Biochemist: How does this antibody Fv sit on its target, a DUF35 domain-containing protein from Methanobacteriales?

Target: MSQWKEVKREEEQNEKPNFWEPNVVGETLQGTYIDIEEDVGQFKSKLYTIRTSEGEVKVWGSTVLDGLMEKVDLGVEVRITFKGKQPSKSGKNPWKDFKVEYR

Starting design: VH: QITLKESGPTLVKPTQTLTLTCTVSGFSLTDHAVHWIRQPPGKALEWLGVIDVDDDKSYNAAFMSRLTITKDNSKNQVVLTMNNMDPVDTATYYCARGIDQRRGGFYWGQGTLVTVSS VL: DIQMTQSPSSLSASVGDRVTITCKASQDIYKLLAWYQQKPGKAPKLLIYDASTRHTGVPDRFSGSGYGTDFTFTISSLQPEDIATYFCQQTRSSPFTFGQGTKLEIK

Predicted structure:
Amino acid sequence: MSQWKEVKREEEQNEKPNFWEPNVVGETLQGTYIDIEEDVGQFKSKLYTIRTSEGEVKVWGSTVLDGLMEKVDLGVEVRITFKGKQPSKSGKNPWKDFKVEYR
Amino acid sequence: QITLKESGPTLVKPTQTLTLTCTVSGFSLTDHAVHWIRQPPGKALEWLGVIDVDDDKSYNAAFMSRLTITKDNSKNQVVLTMNNMDPVDTATYYCARGIDQRRGGFYWGQGTLVTVSS
Amino acid sequence: DIQMTQSPSSLSASVGDRVTITCKASQDIYKLLAWYQQKPGKAPKLLIYDASTRHTGVPDRFSGSGYGTDFTFTISSLQPEDIATYFCQQTRSSPFTFGQGTKLEIK
């Protein structure tokens, strides 16, 4: 099965911000899990890189997502689904829930 | 309402140890890291270090030989200890908390000016 | 360590002018950059995070852009209350480093 691919100018590719930040339950990101960076940002988070047909996408780690992604090897195709925000104990930020599938 | 307040001595002699306490309210130290940042008069801000929710610490290499950060979750207090103070360490010292888990930026305390002189 | 180079170091402008300040990072920081306003004797106040997102309550005249190493902060129409020093901070990795600041004065 062949797909049409757009040839993009390097300048446009380099300027495109590529963070996946879901806010609607059921939003998905699918692609090849190609990289993980540790200790990113003020919370020392993991930062995952997923290669999609439309480019590379960064995904912030979190307690739930990190636990799921530990079970997936680099180079494997993944599908990450946002399941919504859940309330936490009093005084804590809501936490994000996910589903991770692989093949 | 999120607040951070620095307290401790405002005058320290060279070679002495500085101890500052950051008292927080409106959030729990089990949920958020607290950073220490200073600003020498008329100069750029300098990040000193952080203590995270699990008591893991990271220090700026320029200060790590004389810097200790500790906390007491039940008292809502974070403590900065800095040894061997020198006049160049004169600065306003701030404690700070990140705004959201993944976004950069800080909520800052009011700051406390610490003068180091003989 | 990631070094932040900010320019200009000082700037004078008239009320209503467009003001532009730049920061350059020594390494790729993606979009992980914040902009602060600091008035004399006060703690810094966050204006922009993630390069372009305004913090809650920040007026629309403040904006930011950039990705990677080159970042721009803009005040679209300068107001008298905008007299302050402005600086950037990289938020990718510790030590979280700051630009040296741009002192903004009104003519």

Structural biologist: All structures and binding effects here are computed predictions, not laboratory measurements. Binder residues carry VH or VL and are numbered sequentially along each chain; unprefixed residues are the target's. CDR-L1 covers a patch around F19, L47 and W60, while CDR-L3 and the VH loops surround the target loop from G41 to K44.

Biochemist: The first round swaps D to Y at VH position 52, in CDR-H2. Is that a stronger binder?

Structural biologist: Yes, it is predicted to be stronger, and becomes the best design so far. Aspartate only grazes K44, whereas tyrosine lies against it, plausibly using the lysine's hydrocarbon stem. K44 also trades a hydrogen bond with VH S58 for a salt bridge with VH D56.

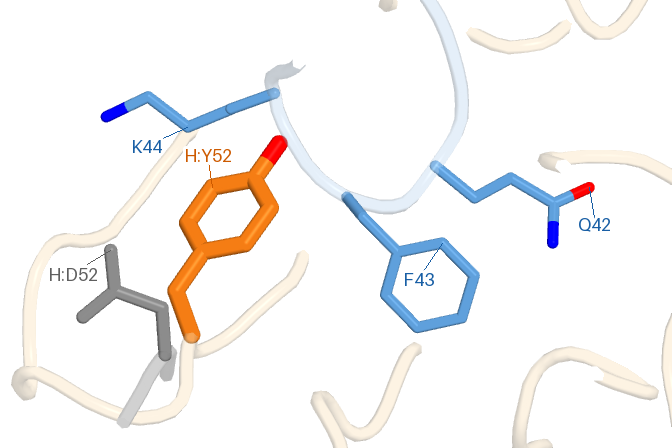
VH D to Y at position 52, with the old side chain gray, the new one orange, and target Q42, F43 and K44 blue. Throughout, dashed lines are the polar contacts of just the one model drawn; only those that persist from model to model count as bonds in the text.

Biochemist: With L to M at VL position 32 and F to L at VL position 96, does it retain less affinity?

Structural biologist: Yes, far less is predicted. VL L32 ordinarily rests on W60, and VL F96 on G41 and Q42, but this variant cannot be placed reliably. Either swap might spoil a close fit.

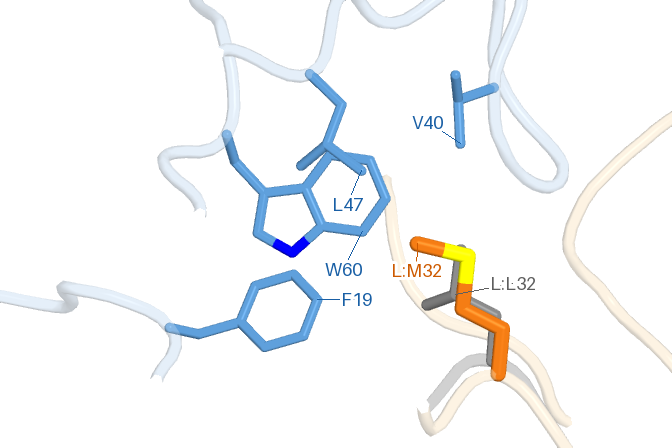
VL L to M at position 32, with target F19, V40, L47 and W60.

Biochemist: Is R to H at VH position 103, with Y to Q at VL position 30, likely to hurt?

Structural biologist: Yes, it is expected to hurt badly, leaving no dependable binding arrangement. The arginine meets S45, W60 and G61; the tyrosine covers F19, L47 and K58 and hydrogen-bonds to E37. Either loss could be responsible.

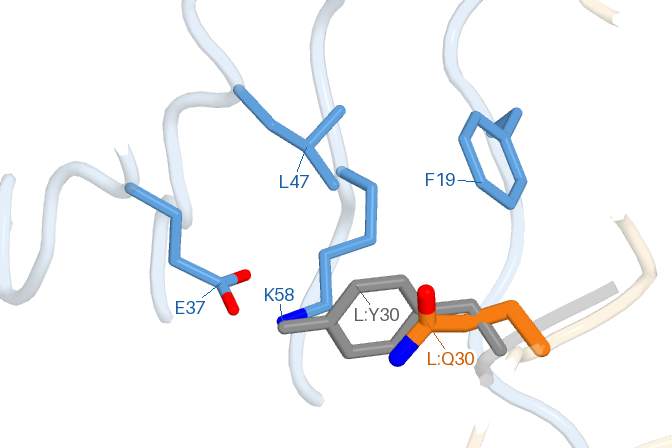
VL Y to Q at position 30, with target F19, E37, L47 and K58.

Biochemist: Does H to G at VH position 35, with Y to L at VL position 30, strengthen binding?

Structural biologist: No, predicted binding is weaker. Glycine gives up histidine's contact with Q42, while leucine only brushes F19, L47 and K58 and cannot hydrogen-bond to E37. Both sites lose packing, so the blame may be shared.

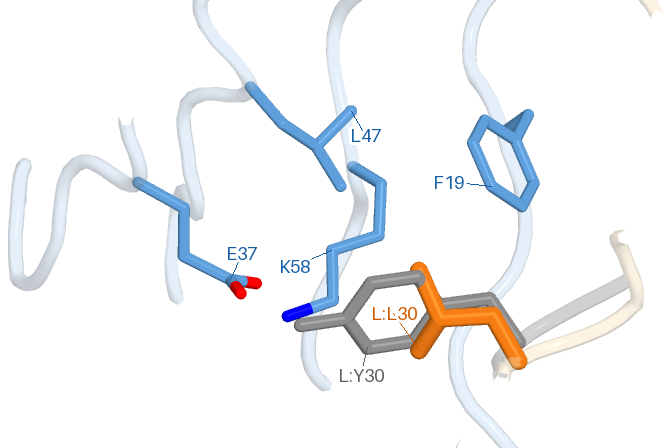
VL Y to L at position 30, with target F19, E37, L47 and K58.

Biochemist: Does Y to F at VH position 52 leave less affinity than the best design so far?

Structural biologist: Yes, computed affinity falls. Phenylalanine keeps the K44 contact and adds F43, so the contacts don't explain it. The missing hydroxyl seems to matter, despite having no evident partner.

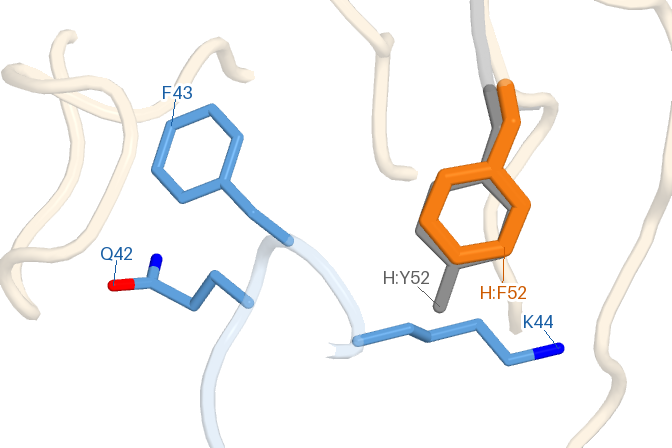
VH Y to F at position 52, with target Q42, F43 and K44.

Biochemist: Would H to Y at VH position 32, in CDR-H1, harm the interaction?

Structural biologist: No, it is predicted to stay about the same. Tyrosine settles against F43, which histidine hardly reaches, but that apparently adds little. Histidine stays.

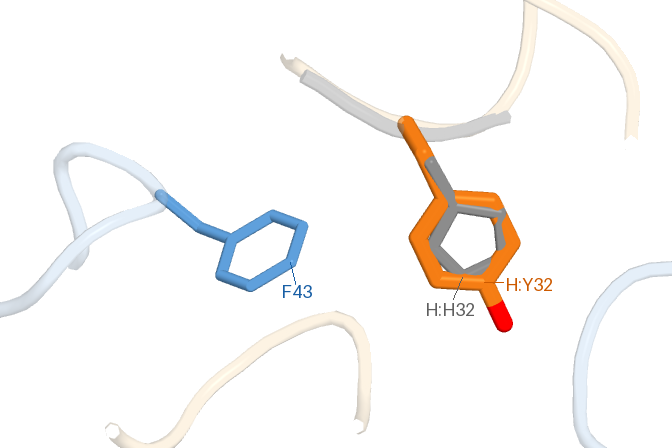
VH H to Y at position 32, with target F43.

Biochemist: Does L to G at VL position 32, in CDR-L1, make a stronger binder?

Structural biologist: No, a far weaker one is predicted, with no trustworthy placement. Glycine removes the side chain resting on W60 and may loosen the loop, suggesting that this hydrophobic contact is an anchor.

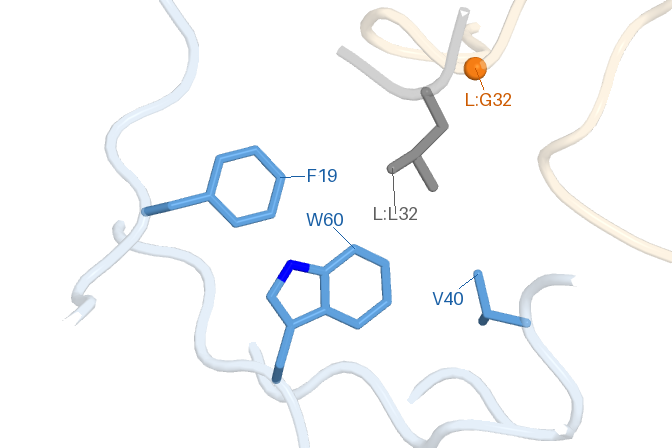
VL L to G at position 32, with target F19, V40 and W60.

Biochemist: Next door, does K to Y at VL position 31 reduce affinity?

Structural biologist: No, modelled affinity rises, and the swap is kept. Lysine touches F19 and forms a salt bridge with E21. Tyrosine nestles among K16, F19 and W60 and hydrogen-bonds to E21 and W60, so a ring with a polar tip seems to suit this mixed surface. VL D50 also gains a salt bridge with K16 and no longer sits near the like-charged E21.

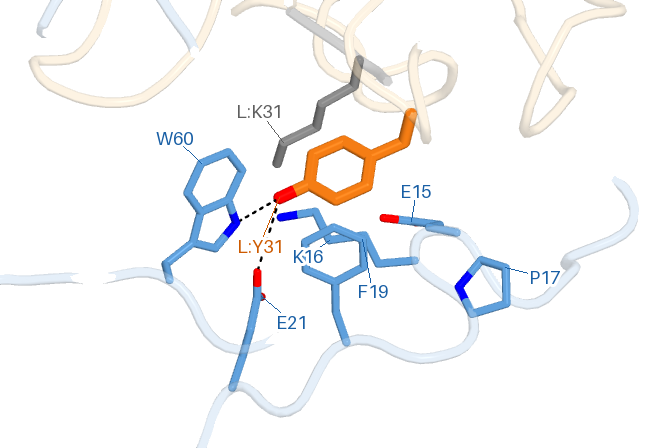
VL K to Y at position 31, with target K16, F19, E21 and W60.

Biochemist: Are Y to Q at VH position 52 and D to Q at VH position 56 likely to hurt?

Structural biologist: Yes, the pair is expected to weaken binding. VH Q52 still lies against K44, but VH Q56 scarcely reaches it and the salt bridge disappears. Losing the charge, the ring or both could explain it.

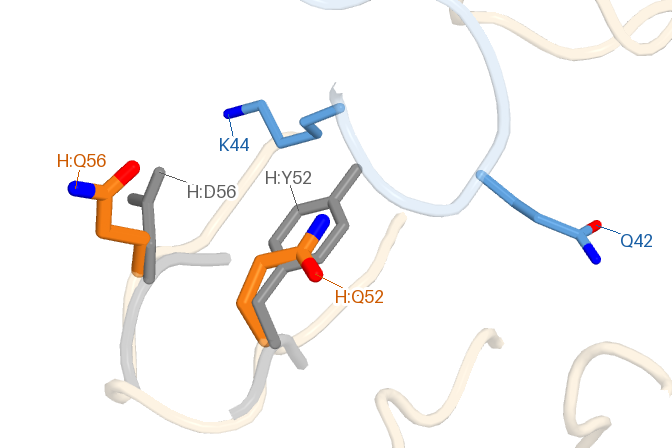
VH Y to Q at position 52 and D to Q at position 56, with target Q42 and K44.

Biochemist: Is binding stronger with Y to H at VL position 31?

Structural biologist: No, it is predicted to be much weaker. Histidine keeps K16 and F19 but loses the W60 packing and both hydrogen bonds, probably because its smaller ring cannot span the site.

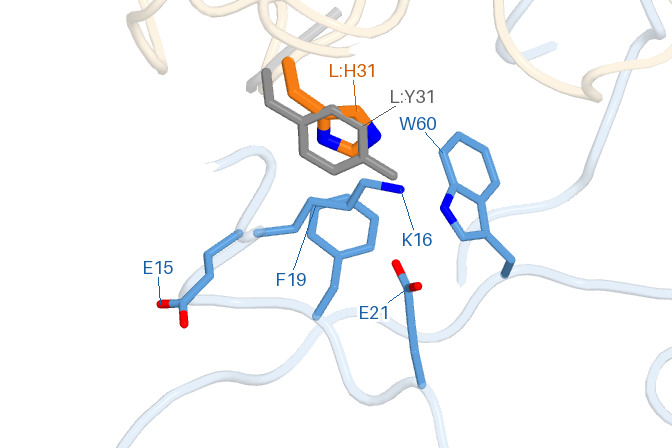
VL Y to H at position 31, with target K16, F19, E21 and W60.

Biochemist: Does Q to L at VH position 101, with Y to W at VL position 31, retain less affinity?

Structural biologist: Yes, far less by prediction, and no convincing complex emerges. The glutamine normally leans on F43. Tryptophan may be too bulky for tyrosine's niche beside F19 and W60, but this round cannot separate the swaps.

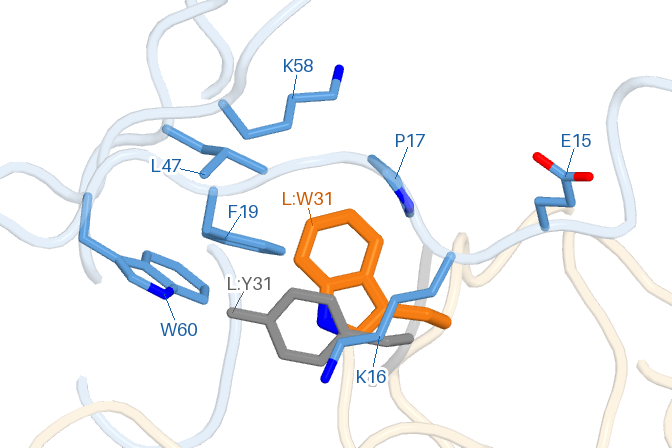
VL Y to W at position 31, with target K16, F19 and W60.

Biochemist: Would T to R at VL position 91, in CDR-L3, hurt?

Structural biologist: Yes, modelled binding weakens. Threonine skims G41; arginine hydrogen-bonds to Q42, but VL F96 loses its own contact there. The long side chain may disturb more useful packing.

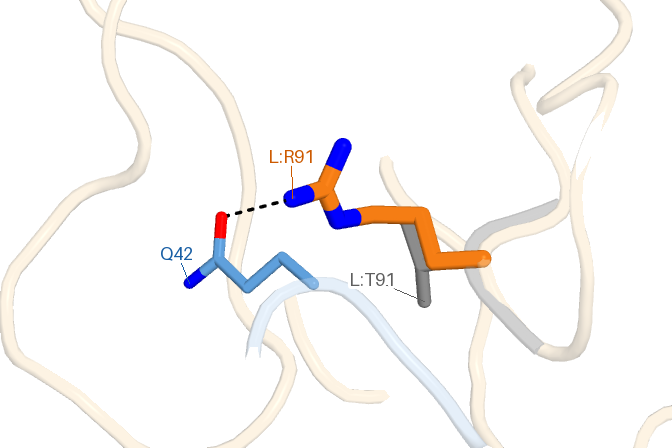
VL T to R at position 91, with target Q42.

Biochemist: In the same loop, does F to N at VL position 96 give a stronger binder?

Structural biologist: No, the prediction is far weaker. Phenylalanine lies over G41 and Q42, while asparagine makes no lasting contact. A broad ring probably suits the exposed backbone around a glycine.

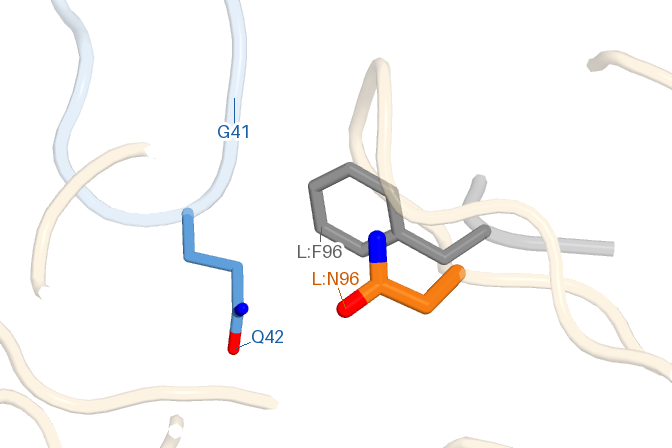
VL F to N at position 96, with target G41 and Q42.

Biochemist: Does G to E at VH position 98, in CDR-H3, cost affinity?

Structural biologist: No, computed affinity is about the same. Glycine hardly meets Q42, and glutamate presses against both Q42 and F43. The cost of partly burying a charge may offset that packing, and the swap is not kept.

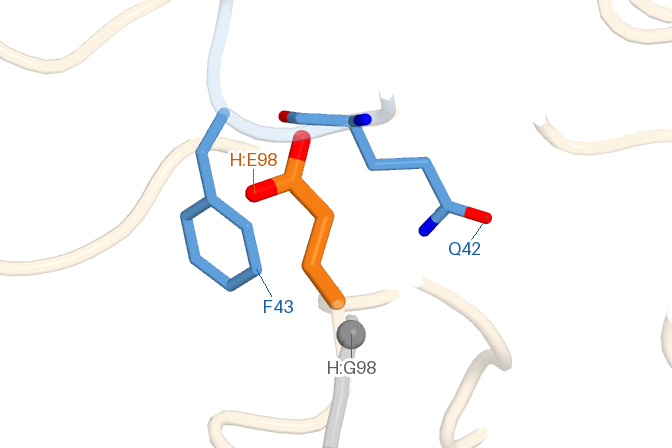
VH G to E at position 98, with target Q42 and F43.

Biochemist: Is S to R at VH position 58, with T to D at VL position 91, likely to hurt?

Structural biologist: No, it is predicted to help, and both swaps carry forward. Serine has no stable contact at this stage, whereas arginine forms a salt bridge with D39, though it approaches the positive K44. Aspartate replaces threonine's glancing G41 contact with a hydrogen bond to Q42, and VH D54 gains a salt bridge with K44. Neither swap can take sole credit.

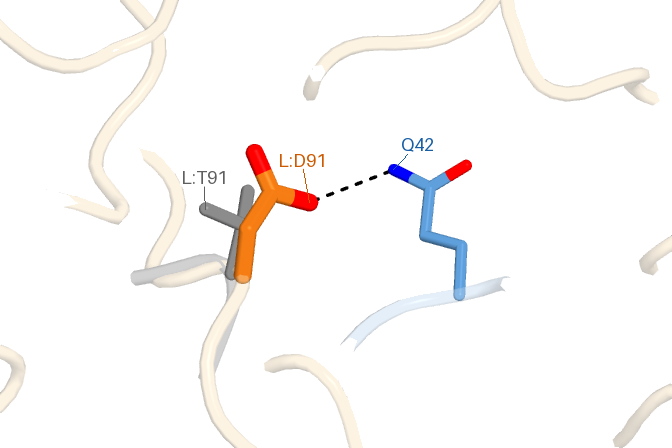
VL T to D at position 91, with target Q42.

Biochemist: Do Y to W at VH position 52 and D to G at VH position 100 strengthen binding?

Structural biologist: No, expected binding is weaker. Tryptophan keeps K44 and adds a hydrogen bond to the Q42 backbone, while VH position 100 only grazes F43 either way. These contacts leave the decline unexplained.

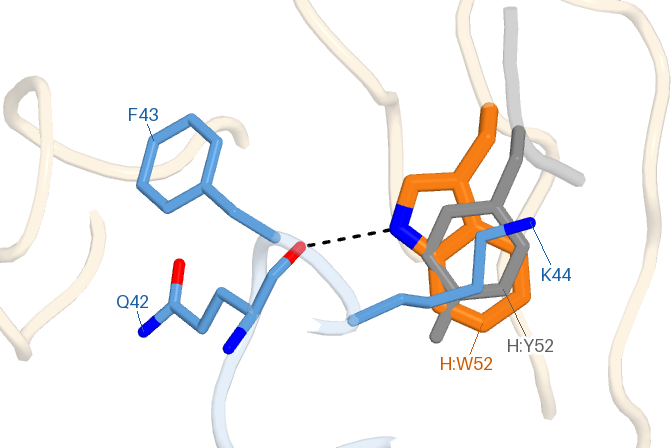
VH Y to W at position 52, with target Q42, F43 and K44.

Biochemist: Does Y to K at VL position 30 retain less affinity than the best design so far?

Structural biologist: Yes, much less is predicted, with no reliable placement. Lysine could in principle pair with E37, but it probably cannot replace the ring against F19, L47 and K58, and K58 may repel it.

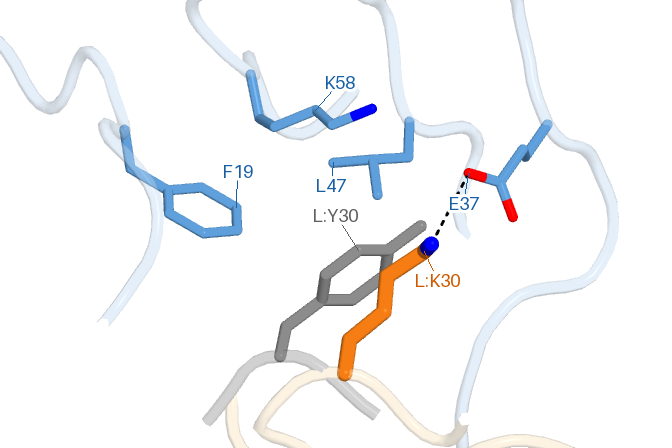
VL Y to K at position 30, with target F19, E37, L47 and K58.

Biochemist: Which design ranks highest overall?

Structural biologist: The one combining VH Y52, VH R58, VL Y31 and VL D91. It is predicted to bind far better than the start, with a confidently modelled interface.

Final design: VH: QITLKESGPTLVKPTQTLTLTCTVSGFSLTDHAVHWIRQPPGKALEWLGVIYVDDDKRYNAAFMSRLTITKDNSKNQVVLTMNNMDPVDTATYYCARGIDQRRGGFYWGQGTLVTVSS VL: DIQMTQSPSSLSASVGDRVTITCKASQDIYYLLAWYQQKPGKAPKLLIYDASTRHTGVPDRFSGSGYGTDFTFTISSLQPEDIATYFCQQDRSSPFTFGQGTKLEIK

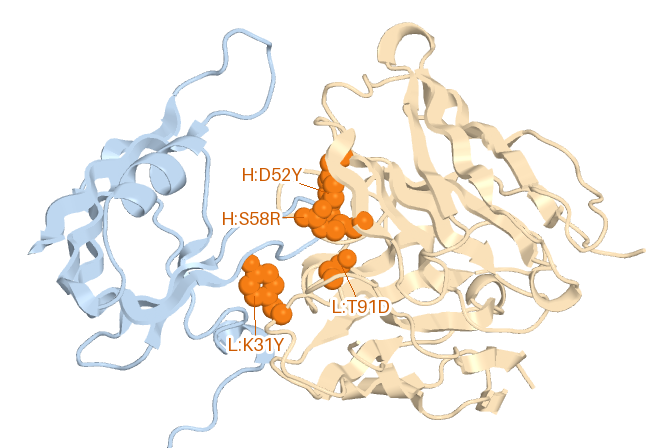
The final complex, with the target pale blue, the binder pale orange, and side chains that differ from the start as orange spheres.

Biochemist: So what does this target want from a binder?

Structural biologist: On the F19 and W60 patch, the predictions favor tyrosines at VL positions 30 and 31, combining ring packing with hydrogen bonds, beside a hydrophobic leucine at VL position 32. Against G41 and Q42, they favor the ring of VL F96. Around K44, they favor VH Y52 alongside the acidic VH D54 and VH D56. VH R58 facing D39 and VL D91 facing Q42 are favored as a pair.

They argue against stripping those packing side chains, replacing the tyrosines even with other rings, or putting arginine at VL position 91. Extra contact alone is not enough: more packing on F43 brings no predicted gain.